The target is an XRE family transcriptional regulator from Microbacteriaceae: MRVNKQGAQVATLAVNENNLERIRAGRTIKDFAAELSVDASTVSRLVSGKAEPGPRIIAALLDTYPYPFDYFFRVTDAA

The starting antibody Fv, numbered sequentially along each chain, is: VH: EVQLVESGGGLVQPGGSLRLSCAASGFTISSGYNTWVRQAPGKGLEWVSVIDVDDDTYYADSVKGRFTISRHNSKNTLFLQMNSLRAEDTAVYYCARAFNPAFALVWGQGTTVTVSS VL: DIQMTQSPSSLSASVGDRVTITCRASQSVDDFGNWYQQKPGKAPKLLIFAAKYLLTGAPSRFSGSGSGTDFTLTISSLQPEDFATYYCQQGDEDFTQTFGQGTKLEIK

The two are predicted to dock like this:
């Protein structure tokens, strides 16, 4: 659960794991990272689903594929 | 810029053979799914074949055993070998690319195959 | 084999009209229904994938809905460049793909 400086919960961003796996299509982390032009560690964090996606990987996905934001990501409510 | 350019179409007699090529630019041909889709004159689209990232191949029943899809990575080119051609194989043949097997995202402009006596 | 049946097969409409094209699969394809636009002499272009997702760069007047066996493409306010043939298509994880027979959309 994330909170802001006032102690309120804030929304976070999560990856749509099933859609990401369809894009990855069984490729290795190395090959997927090469297509995205990012480091393998960045892709590894993305596919693990354990960390909020950062701006670099968000930009890479949106630049590489002509898919809308909500195909890749969902907002995780503070509820 | 991602592009696909088909070539190798032409006139061929029934029972003949023809090899279609699809040159890829702006991406590596082996990095995704590549498919052939055809369209007979005045008709709709018909899926023909797909090759996946592991080089496993799949075919429509109408072409199975006669057509072979393949990739040549050093030339960045997809191929369709068509043997034992029939009149019903007459169509515009499109190559296409996708990042998953469900749909065709990027299309070439097509090459025309005519099978006629 | 899964069959995709489009309705109607042809349609006349005026600029500004709301247009709806439907597609029925012979068995459930979950949300793997897709929509393509094709203009004469041109390759098809993907518009809608996975039932409802609009390809980036496609006009926002296009929308898709449905799941299972019934899928719908809607154009909210028809423009002159939208007169084309539209195909639905199923493609799921078994790698077999099937297109509908097409719907020709013409100027009235």

Every structure and binding effect here is a computed prediction, and none is measured.

Does changing heavy-chain serine 31 to arginine, in CDR-H1, make the antibody stick better? No, predicted binding stays roughly where it was. Serine hydrogen-bonds to target Glu35 and, through its backbone, to target Arg27. Arginine only grazes these two and target Asp31, forming no salt bridge despite the nearby acids. The starting sequence remains our working design.

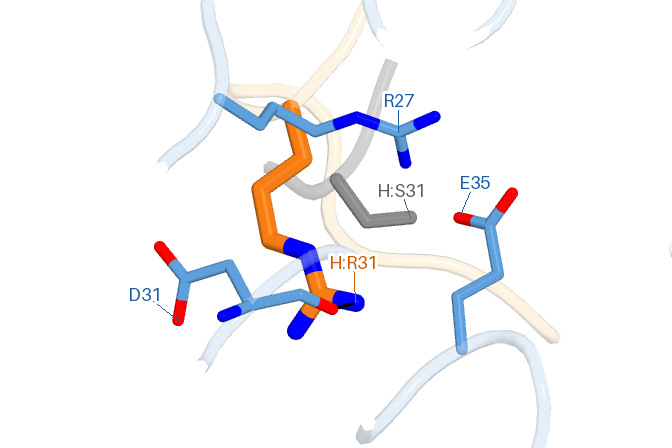
Heavy-chain serine 31 (gray) to arginine (orange), with target Arg27, Asp31 and Glu35 (blue). Only one of the repeated predictions is pictured each time, with dashes for its possible hydrogen bonds; some don't hold up in repeat predictions, and the text doesn't count them.

Should we welcome or worry about pairing heavy-chain asparagine 100 to serine with light-chain phenylalanine 49 to methionine? Binding is predicted to worsen, so we keep neither. Asn100, in CDR-H3, rests against target Arg22, while Phe49, in the framework, meets target Tyr67, Pro68 and Tyr71. The variant cannot be placed reliably on the target. Losing aromatic packing may matter, but we cannot separate the two substitutions.

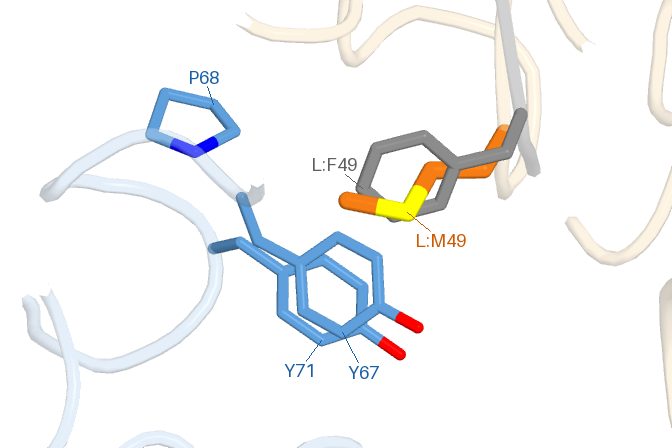
Light-chain phenylalanine 49 to methionine, with target Tyr67, Pro68 and Tyr71.

Is the version with light-chain tyrosine 53 to phenylalanine a better binder? No, it is predicted to be poorer, and tyrosine stays. This CDR-L2 residue lies against target Pro68, Asp70 and Tyr71. Phenylalanine yields no dependable pose, so we can only infer that the hydroxyl's reach or polarity helps here.

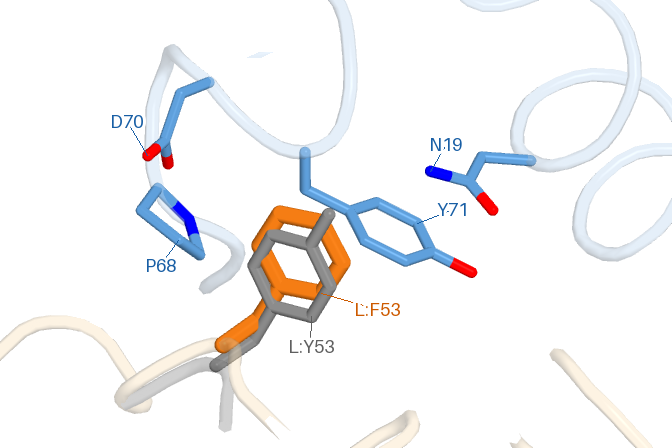
Light-chain tyrosine 53 to phenylalanine, with target Asn19, Pro68, Asp70 and Tyr71.

How does light-chain leucine 55 to isoleucine, also in CDR-L2, fare? About equally in the model, so leucine stays. Both hydrophobic isomers touch target Pro66 and Tyr67. Elsewhere, heavy-chain Phe99 gains target Ile23, heavy-chain Val53 leaves target Arg27, and light-chain Glu93 loses its salt bridge to target Arg22, all with little net effect.

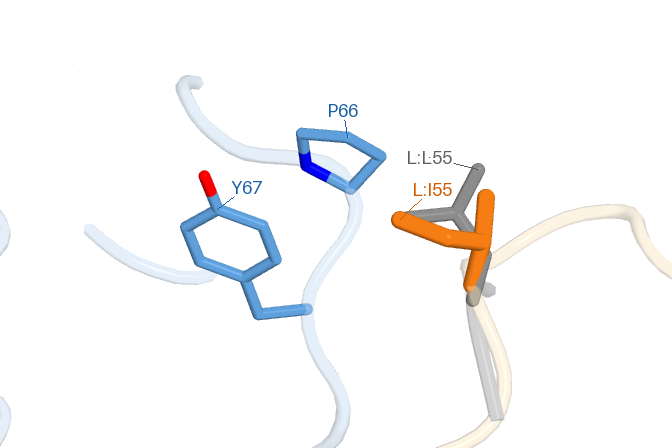
Light-chain leucine 55 to isoleucine, with target Pro66 and Tyr67.

Is binding enhanced by heavy-chain serine 31 to glycine? No, it is predicted to be essentially unaltered, and we keep serine. The hydrogen bond to target Glu35 disappears, while the backbone bond to target Arg27 survives. The serine side chain apparently contributes little.

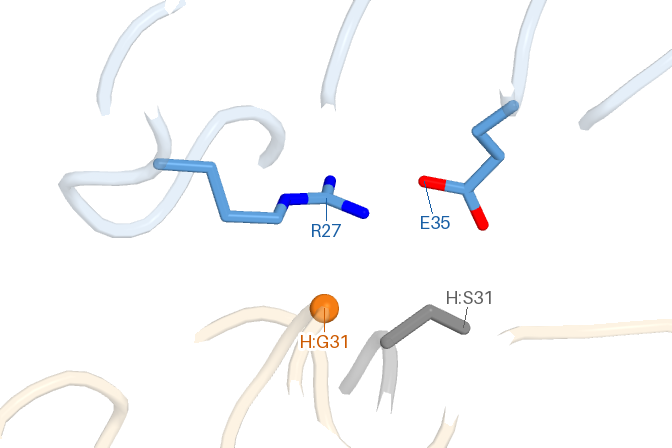
Heavy-chain serine 31 to glycine, with target Arg27 and Glu35.

Does light-chain tyrosine 53 to tryptophan tighten the hold? Yes, it improves predicted binding and enters the working design. Tryptophan covers the same target residues, Pro68, Asp70 and Tyr71. Its larger ring system also carries a polar NH, so it may offer the reach or polarity that phenylalanine lacks. Meanwhile, target Arg22 gains a backbone hydrogen bond with heavy-chain Asn100 and loses its salt bridge with light-chain Glu93.

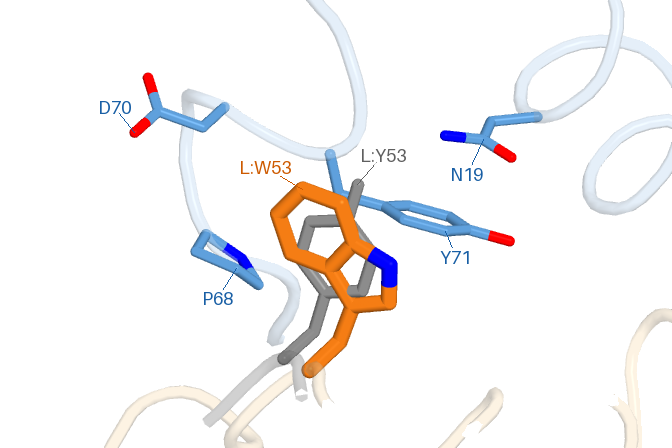
Light-chain tyrosine 53 to tryptophan, with target Asn19, Pro68, Asp70 and Tyr71.

Is light-chain phenylalanine 49 to arginine cause for hope or concern? Binding is predicted to worsen greatly, so phenylalanine stays. Its ring sits against target Tyr67, Pro68 and Tyr71, whereas arginine gives no trustworthy pose. Burying a charge among those rings is probably costly.

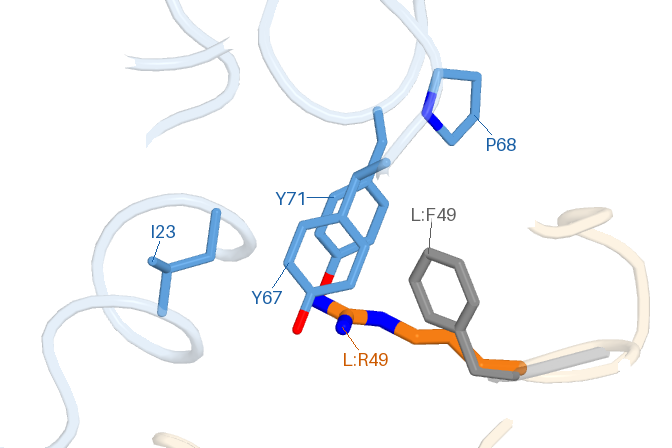
Light-chain phenylalanine 49 to arginine, overlaid on the earlier design's pose, with target Ile23, Tyr67, Pro68 and Tyr71.

Do we get a better binder from heavy-chain proline 101 to leucine, in CDR-H3? No, the two are computed to be on par, and proline remains. Neither residue makes lasting contact with the target in this round, which may explain the indifference.

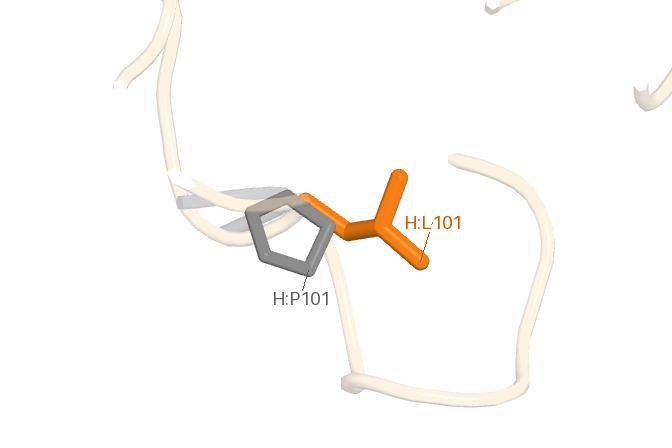
Heavy-chain proline 101 to leucine, with no target residue near enough to draw.

How does heavy-chain leucine 105 to valine, further along CDR-H3, compare? It fares worse in the prediction and is dropped. Leucine leans on target Pro66, and the shorter valine touches both Pro66 and Tyr67, so the contacts do not explain the loss.

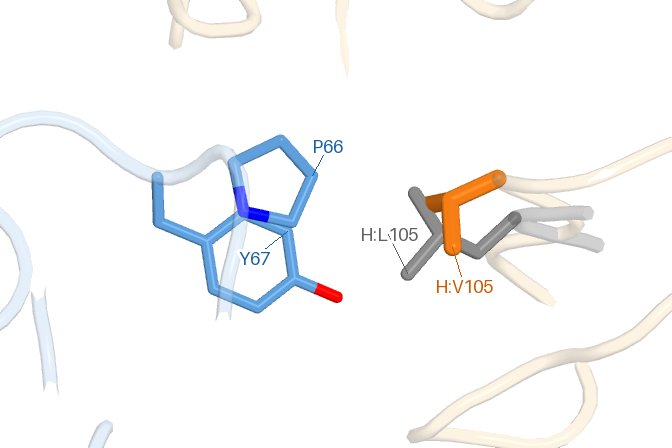
Heavy-chain leucine 105 to valine, with target Pro66 and Tyr67.

Does heavy-chain asparagine 100 to proline enhance binding? Yes, it is predicted to, and we carry it forward. Asparagine touches target Arg22 and hydrogen-bonds to its backbone. Proline instead nestles against target Ile23 and Ala25, and both it and heavy-chain Phe99 make backbone hydrogen bonds to target Tyr67. Heavy-chain Phe103 and Leu105 lose target Tyr67 and Pro66, respectively. The rigid, nonpolar ring plausibly sets the loop in a shape that suits this hydrophobic patch.

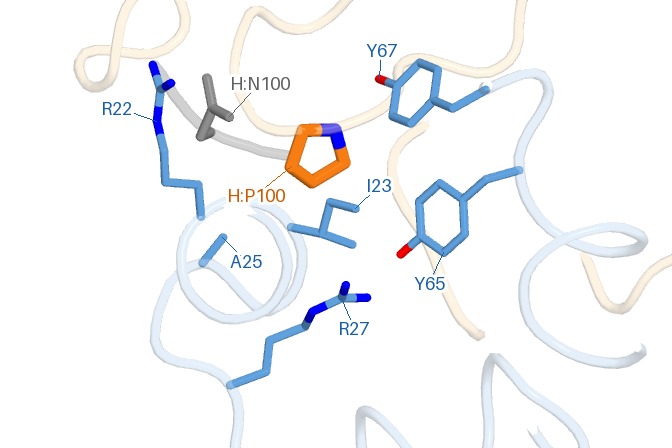
Heavy-chain asparagine 100 to proline, with target Arg22, Ile23, Ala25, Arg27, Tyr65 and Tyr67.

Should we welcome or worry about heavy-chain proline 101 to leucine in this round? Binding is predicted to be far worse, so we leave it out. Pro101 now rests on target Arg22. Leucine adds target Ile23, Tyr67 and Tyr71, but heavy-chain Phe99 loses its bond to Tyr67, and heavy-chain Ser31 and Val53 lose their packing against target Glu35 and Arg27. The bulkier residue may unsettle the new arrangement. A substitution tolerated earlier can be costly once its neighbor changes.

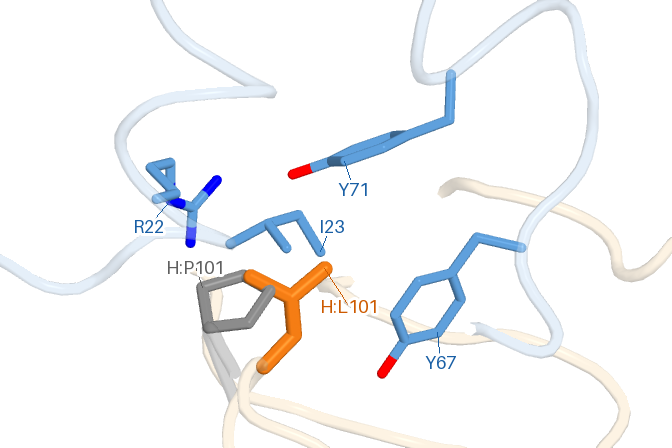
Heavy-chain proline 101 to leucine, with target Arg22, Ile23, Tyr67 and Tyr71.

Does heavy-chain glycine 32 to phenylalanine, in CDR-H1, help the antibody stick? No, expected binding stays about level, and glycine remains. It has no consistent contact, while phenylalanine reaches target Glu35 and Thr64. Losses may offset that gain: heavy-chain Val53 leaves target Arg27, heavy-chain Pro100 leaves target Ala25, and heavy-chain Phe99 loses its bond to target Tyr67.

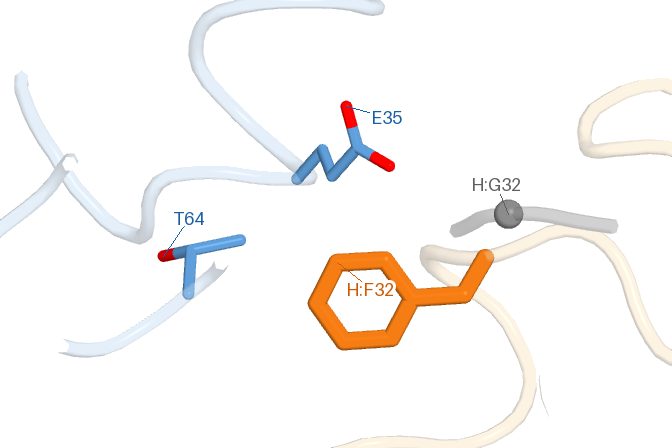
Heavy-chain glycine 32 to phenylalanine, with target Glu35 and Thr64.

Do heavy-chain proline 101 to aspartate and alanine 102 to glycine together make a better binder? No, they make a much poorer one by prediction, and both are discarded. Pro101 touches target Arg22, Ala102 has no stable partner, and the variant finds no reliable placement. Both substitutions could loosen CDR-H3, outweighing any attraction between aspartate and arginine, but neither can be blamed alone.

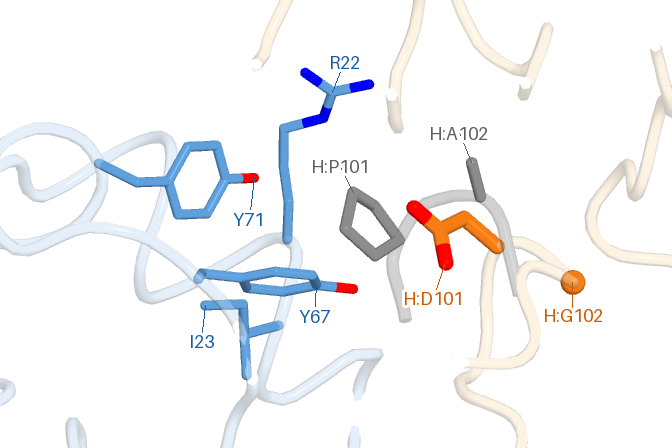
Heavy-chain proline 101 to aspartate and alanine 102 to glycine, overlaid on the earlier design's pose, with target Arg22, Ile23, Tyr67 and Tyr71.

How does heavy-chain serine 31 to valine fare alongside heavy-chain phenylalanine 99 to leucine? The pair fares better in the model and joins the working design. Valine keeps serine's contact with target Glu35, adding target Asp31 and a backbone bond to target Arg27. In CDR-H3, leucine keeps target Tyr65 and Pro66 and trades the backbone bond to target Tyr67 for packing. Light-chain Leu55 also gains Tyr67, and light-chain Thr56 gains hydrogen bonds to the backbone of target Pro66. Both chains may be seated better, though we cannot credit either substitution alone.

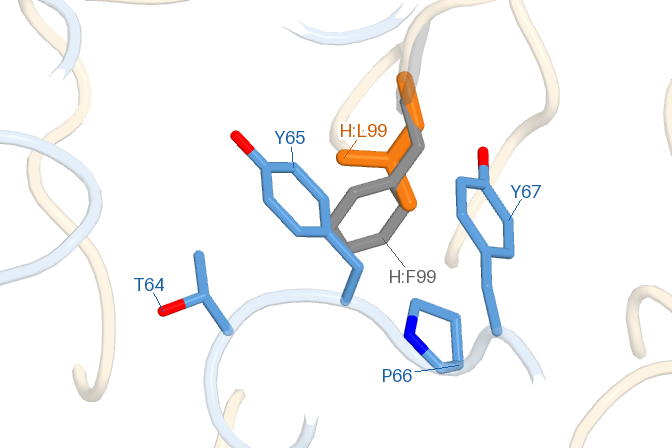
Heavy-chain phenylalanine 99 to leucine, with target Thr64, Tyr65, Pro66 and Tyr67.

On this background, is binding enhanced by heavy-chain glycine 32 to phenylalanine? No, computed binding is essentially unaltered, so glycine stays. It only brushes target Arg27 and Glu35, whereas the ring settles against target Ala25 and Arg27. Heavy-chain Pro100 and Val53 lose those same two partners, suggesting that the ring mostly takes over existing contacts.

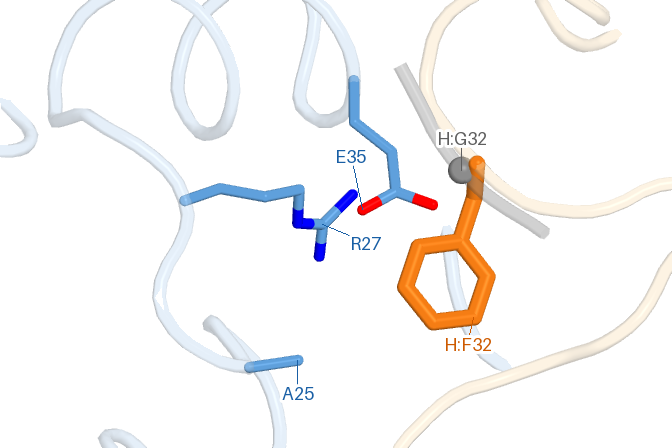
Heavy-chain glycine 32 to phenylalanine, with target Ala25, Arg27 and Glu35.

Does heavy-chain phenylalanine 103 to valine, in CDR-H3, make the antibody stick better? Yes, it improves predicted binding, and we keep it. Neither side chain holds a contact with the target, but the pose shifts. Heavy-chain Tyr33 gains target Ala25 and heavy-chain Val53 gains target Gly26, while heavy-chain Val31 loses target Glu35 and its bond to target Arg27. The effect is presumably indirect, and these mixed changes do not settle why it helps.

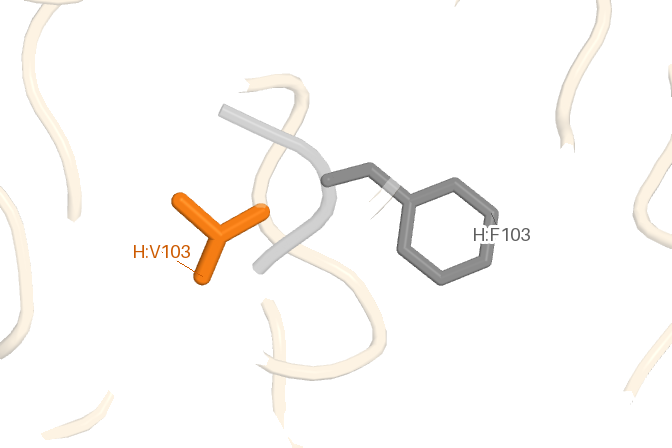
Heavy-chain phenylalanine 103 to valine, with no target residue near enough to draw.

This working design is the best overall, predicted to bind far better than the start, with a confidently modelled interface. It carries light-chain Trp53 and heavy-chain Val31, Leu99, Pro100 and Val103: VH: EVQLVESGGGLVQPGGSLRLSCAASGFTISVGYNTWVRQAPGKGLEWVSVIDVDDDTYYADSVKGRFTISRHNSKNTLFLQMNSLRAEDTAVYYCARALPPAVALVWGQGTTVTVSS VL: DIQMTQSPSSLSASVGDRVTITCRASQSVDDFGNWYQQKPGKAPKLLIFAAKWLLTGAPSRFSGSGSGTDFTLTISSLQPEDFATYYCQQGDEDFTQTFGQGTKLEIK

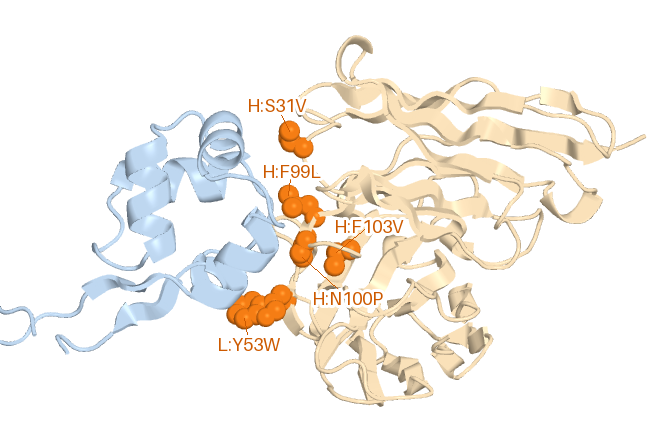
The final complex, with the target pale blue, the antibody pale orange and side chains that differ from the start as orange spheres.

What, then, does this target want? The predictions favor hydrophobic cover from target Tyr65 to Tyr71. The light chain supplies aromatic Phe49, broad Trp53 and an aliphatic residue at 55, with Thr56 hydrogen-bonding to the target backbone. The heavy chain adds Leu99 and Leu105, while its Pro100 and Pro101 present a stiff segment to target Arg22, Ile23 and Ala25, followed by a compact valine at 103.

Around this core, heavy-chain Val31, Tyr33 and Val53 cover target Ala25 to Arg27, and heavy-chain positions 31 and 32 tolerate varied side chains. Salt bridges join heavy-chain Arg97 to target Glu35 and light-chain Asp31 to target Arg22, though no round tests them directly.

The predictions argue against arginine at light-chain 49, phenylalanine at light-chain 53, valine at heavy-chain 105, and replacing heavy-chain Pro101 once Pro100 is beside it. They give no reason to add bulk merely to touch more of the target.